The target is an archaeal 5-formyltetrahydrofolate cyclo-ligase: MAIPNPQEQKEKIREETLEKRDSLKKEQVREYSEQIKKRLFVVDAFSKSRIVLFYASFGNEVRTHEMIAESLLSKKILLPKMVQQEIVPSLILTMENLILNDRGILEPIEALPVRLSNIDAVIVPGITFDTQGHRLGFGKGYYDKFLKKVPRAVKIGLAFDFQVVDGIPPEPHDVGMDAVVTESRVINKKKK

The starting design is a 63-residue minibinder: MLSEEEGLEYLKLLEKEMRRVARAILKTKDGEEKKELKEELKELKKAYLEEHRIEQERLRRKQ

Predicted complex (target, then binder):
């Protein structure tokens, strides 16, 4: 009996999910992202967090710009700055001092680093999530590597509901989400 | 030199002041006043980075 190749399964899931996401119209992305924002803002783990790392959304990802702008009113917000292929969280003060990096993603012009143990929550991008908290990214492992450095931070994935699948093959190095928020629901990882 | 506790509290104060000044820059219409605020923010960032460096050095020495 042939054993399934987890990497091939992950690649297939990525491709299928990306095709669906890329087919969304900009108005759908905007509308669903607004619903996701409203749900995120009432998640207890997020609302009580004081220091939060967001991703700066790109393309048809769940949009984070309005979430970040509104969160700046009451929270300390970090955005990733890529330094030597690693994620460095950098404090932002307003939305004004951002620049497009080589990948077309907004990042802070200057790094204002913080102690990593102070980060209360990380809002995590992904291509696909499952109901057990597994996540597929773009396959470079930057977030998986970074999330190991912040073990106490709550990890919250944002996704459109079609990006949540029944199962993702786990890997030993994967860091799971504590919750996933979609336009229609909040999926909490079951405690053991 | 500030103690570890004093240094951490100073970092919090610098973060608060940087945010206050950054918001003031957004609200200010007068070009000269805005320029002064940008210079203040530059000095606050400098102080923050230096104190952050000192804090990282303290952590390194404890290990």

The binder's two helices face a site made mostly of loops. There the target offers hydrophobic L91, L93, L112, P113 and V114, along with charged K76, E96, E110 and R115. All structures and binding outcomes here are computed, and none is measured.

Binder E15, in helix 1, lies against target K76 and forms a salt bridge with it. Should E15A be avoided?

Prediction: Yes, binding drops sharply. No reliable complex emerges, probably because alanine is too small to replace the lost contact.

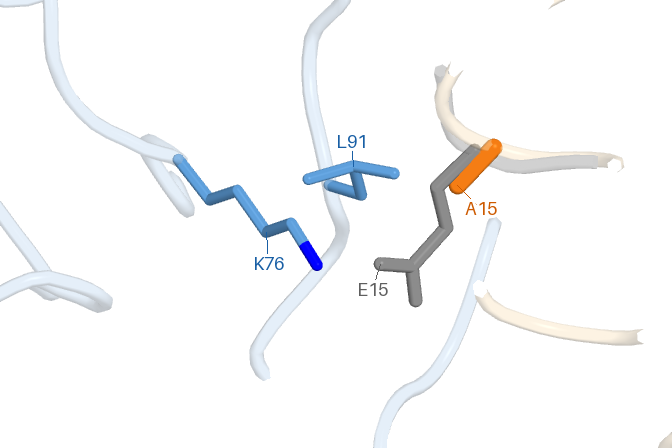
E15A overlaid on the earlier pose, with the old side chain gray, the new one orange, and target K76 and L91 blue. Only one of the repeated predictions is pictured each time, with dashes for its possible hydrogen bonds; some don't hold up in repeat predictions, and the text doesn't count them.

Binder K45, in helix 2, pairs with target E110 and rests on target L112. Does K45I hurt binding?

Prediction: Yes, severely. The variant cannot be placed with confidence, which suggests that a hydrophobic side chain is no substitute for the charge pair.

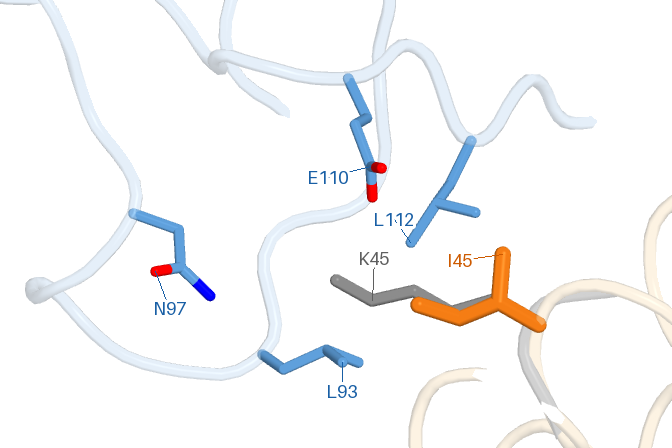
K45I overlaid on the earlier pose, near target E110 and L112.

Binder E55, in helix 2, forms a salt bridge with target R115. After E55D, how well does the design bind?

Prediction: Probably better than before. The bridge remains, while binder E4 now also pairs with R115 and binder L8 packs against it. The shorter acid may hold the arginine within reach of helix 1. This variant becomes the current lead.

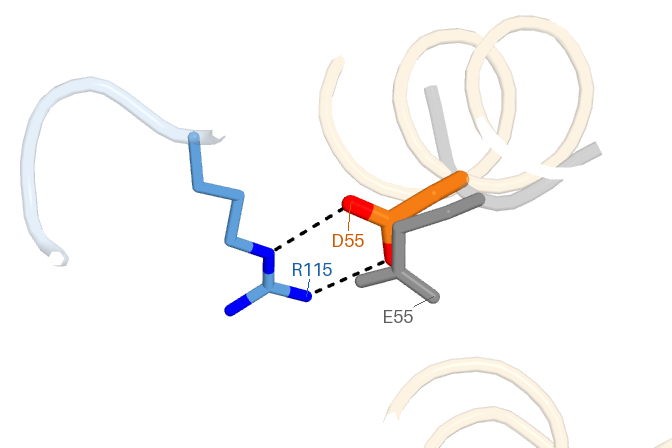
E55D beside target R115.

Binder L26, in helix 1, rests against target T94 and E96. Does L26V give better affinity than the current lead has?

Prediction: No, about equal affinity. Valine keeps only the E96 contact, so touching T94 seems dispensable. Leucine stays.

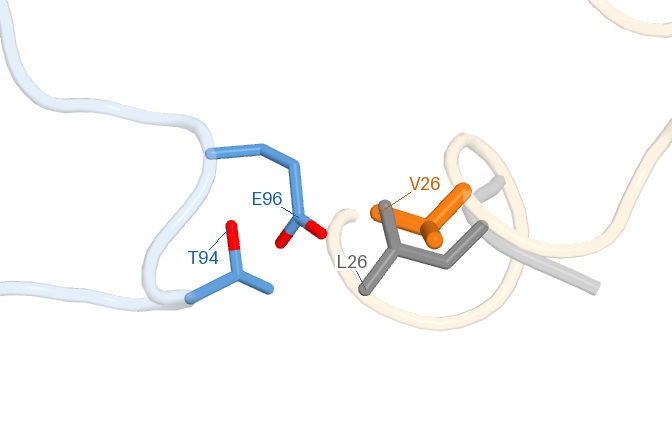
L26V with target T94 and E96.

Binder R19, in helix 1, hydrogen-bonds to the backbone of target K75. Does R19H make a better, worse or equivalent binder?

Prediction: Equivalent. Histidine instead lies against target L91 and L93, perhaps offsetting the lost bond. The lead is unchanged.

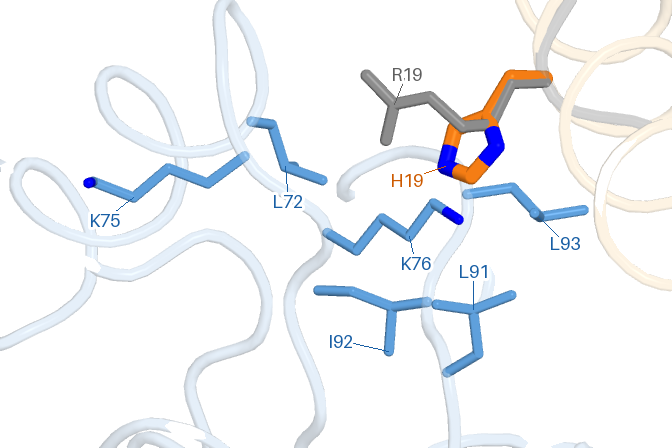
R19H with target K75, L91 and L93.

Binder L26 still contacts target T94 and E96. Is L26K favourable or unfavourable for binding?

Prediction: Strongly unfavourable. No dependable pose is found, and the change is dropped. Lysine might have been expected to pair with target E96, so the contacts leave this result unexplained.

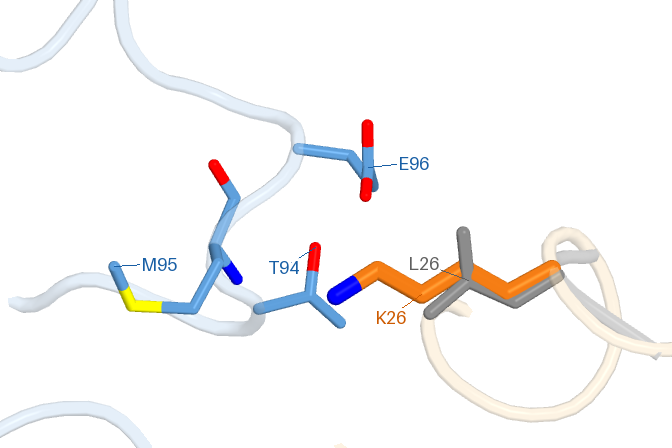
L26K overlaid on the earlier pose, near target T94, M95 and E96.

Binder R19 retains its hydrogen bond to the backbone of target K75. Should R19K be avoided?

Prediction: Not necessarily; it is neutral. Lysine trades that bond for contact with target L93, again suggesting the bond is replaceable. Arginine stays.

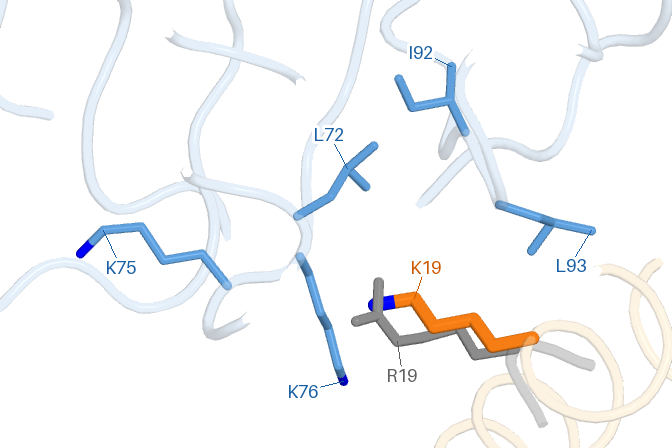
R19K with target K75 and L93.

Binder K12, in helix 1, only grazes target K76. Does K12D hurt binding?

Prediction: No, it helps. Aspartate takes over the salt bridge to K76 from binder E15, and binder Y48 gains contact with target L91. Replacing a like charge with an opposite one is the likely benefit. K12D joins E55D in the current lead.

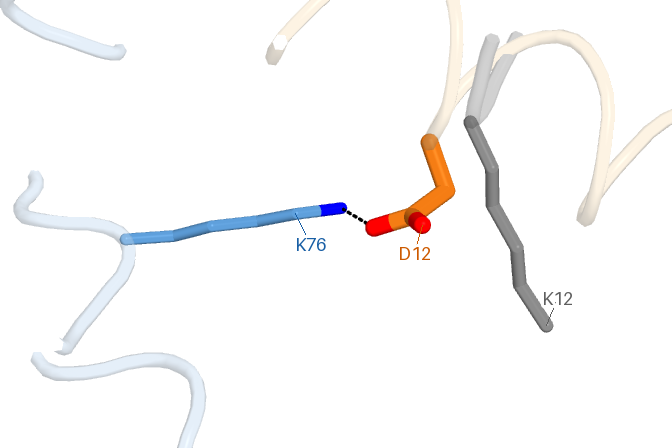
K12D beside target K76.

In this lead, binder R19 hydrogen-bonds to the backbone of target L72 and K75 and touches target L93. After R19K in this setting, how well does the design bind?

Prediction: Probably about as well as before. Lysine, also long and positive, preserves these contacts, and binder R23 gains a bond to the backbone of target L72. The two side chains seem interchangeable here, and the lead keeps R19.

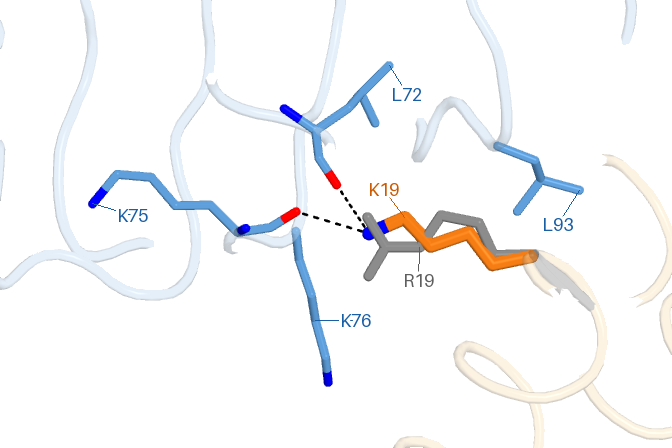
R19K with target L72, K75 and L93.

Binder E15 now lies against target K76 and L91 without a salt bridge. Does E15Y give better affinity than the current lead has?

Prediction: Yes, better affinity. Tyrosine keeps both contacts, reaches target L93 and hydrogen-bonds to the backbone of target I92. Binder M18 now meets target L112, binder L41 meets target L93, and binder R19 exchanges its backbone partner K75 for L93 on the target.

The ring probably suits this leucine-rich patch, and with binder D12 serving target K76, an acid at position 15 may no longer be needed. E15Y is carried forward.

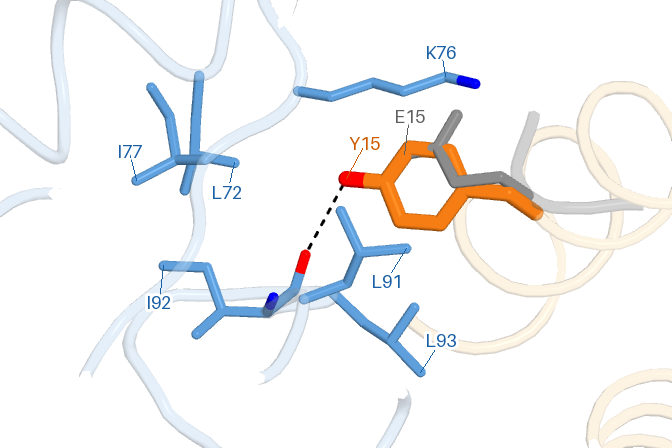
E15Y with target K76, L91, I92 and L93.

Binder D55 forms a salt bridge with target R115. Does the reversal D55E make a better, worse or equivalent binder?

Prediction: A worse binder. The bridge survives, but binder L8 loses contact with R115, supporting the idea that the acid's length matters. Aspartate stays.

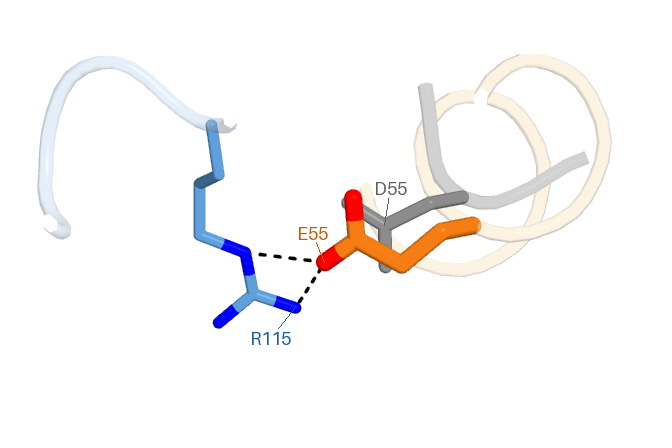
D55E beside target R115.

Binder D12 pairs with target K76. Is D12E favourable or unfavourable for binding?

Prediction: Neither; it looks neutral. Glutamate keeps the salt bridge, although binder Y15 loses its bond to target I92 and binder L41 loses contact with target L93. Charge seems to matter more than length here. The lead keeps D12.

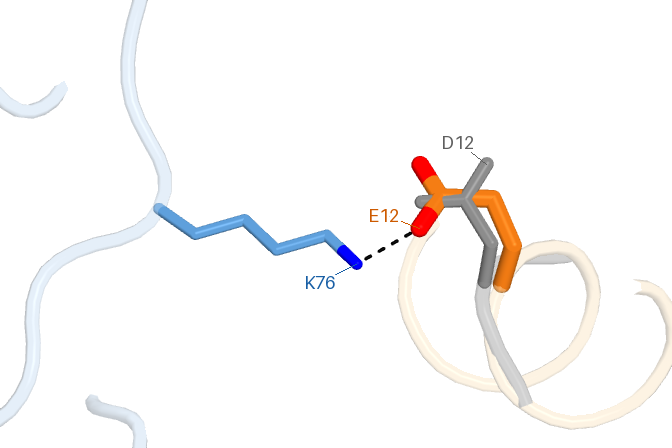
D12E beside target K76.

Binder Q56, in helix 2, makes only glancing contact with target R115. Should Q56E be avoided?

Prediction: Not necessarily; binding is about the same. Glutamate merely brushes target V114 and forms no salt bridge, so it is probably too peripheral to contribute. The change is not kept.

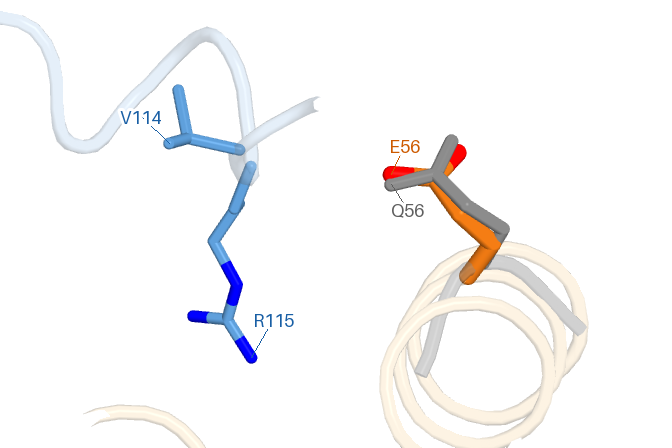
Q56E with target V114 and R115.

Binder D55 remains paired with target R115. Does D55R hurt binding?

Prediction: Yes, it hurts. A backbone hydrogen bond to R115 replaces the salt bridge, and binder L8 again loses its contact. A long, positive side chain likely makes a poor neighbour for the target's arginine. The lead stands.

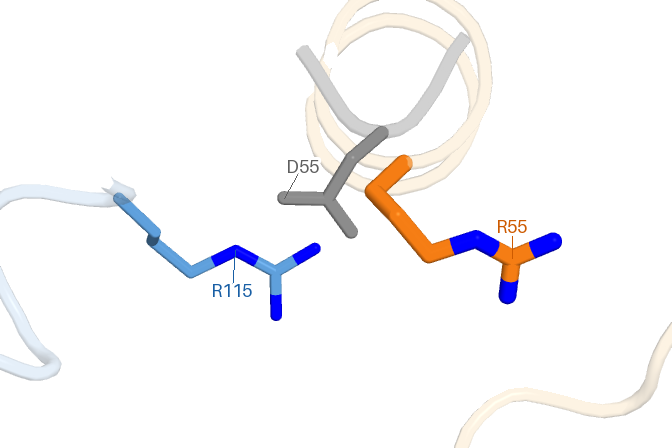
D55R beside target R115.

Binder Y48, in helix 2, sits against target L91, L112 and P113 and hydrogen-bonds to the P113 backbone. After Y48I, how well does the design bind?

Prediction: Probably far less well than before. No convincing bound arrangement emerges. Isoleucine lacks both the broad ring and the hydroxyl, and either loss could be responsible. Tyrosine stays.

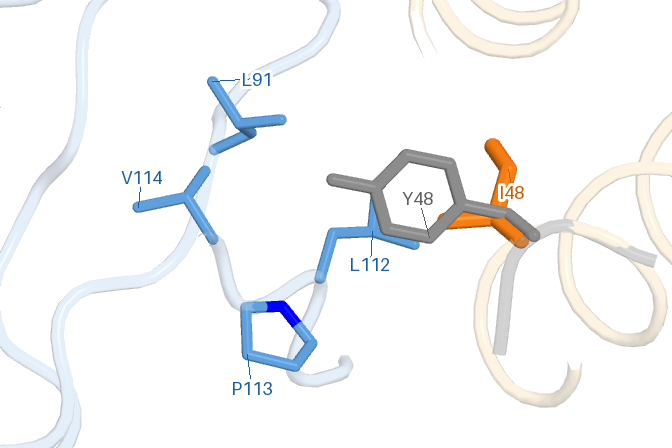
Y48I overlaid on the earlier pose, near target L91, L112 and P113.

Binder L26 continues to touch target T94 and E96. Does L26Y give better affinity than the current lead has?

Prediction: No, about equal affinity. Like valine, tyrosine contacts only E96, suggesting room for uncharged side chains of quite different sizes. The lead keeps leucine.

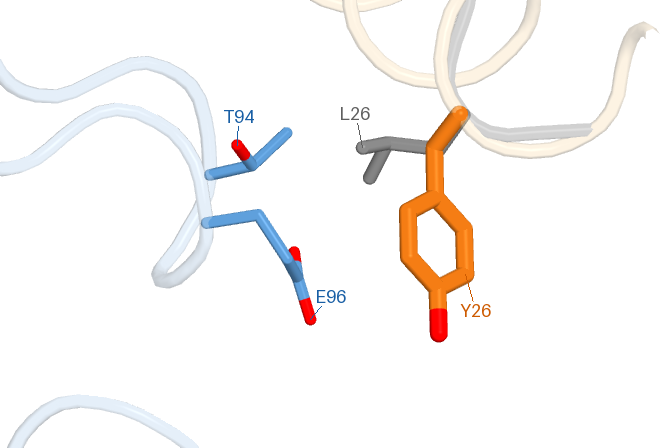
L26Y with target T94 and E96.

Binder L8, in helix 1, packs against target R115. Does L8M make a better, worse or equivalent binder?

Prediction: Equivalent. Methionine only skims target R115 and N118. Since looser packing here seems to cost little, the L8 contact may not fully explain the preference for aspartate at binder position 55. The change is not kept.

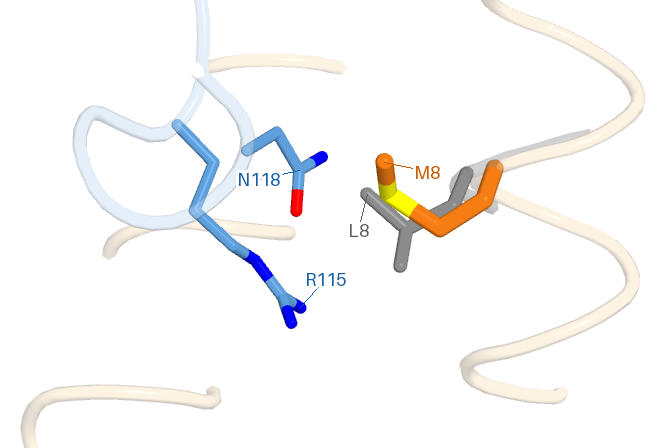
L8M with target R115 and N118.

The best design overall carries K12D, E15Y and E55D and is predicted to bind far better than the start: MLSEEEGLEYLDLLYKEMRRVARAILKTKDGEEKKELKEELKELKKAYLEEHRIDQERLRRKQ

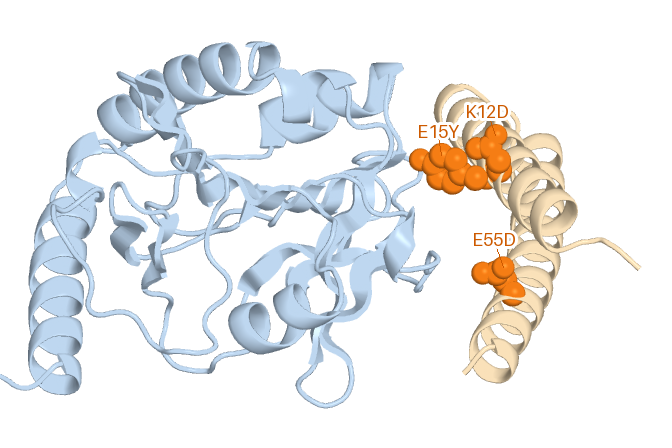
The final complex, with the target pale blue, the binder pale orange, and the changed side chains D12, Y15 and D55 as orange spheres.

Against this target, the predictions favour an aromatic core supported by complementary charges. Tyrosines at binder positions 15 and 48 cover target L91, L93, L112 and P113 and hydrogen-bond to the loop backbone. Around them, the preferred binder residues are either acid at 12 for target K76, lysine at 45 for target E110, and aspartate at 55 for target R115.

Other binder positions look more forgiving: 19 accepts arginine, lysine or histidine, 26 accepts leucine, valine or tyrosine, 8 accepts leucine or methionine, and 56 accepts glutamine or glutamate. The predictions disfavour lysine at 12 and glutamate or arginine at 55, and weigh most heavily against alanine at 15, lysine at 26, and isoleucine at 45 or 48.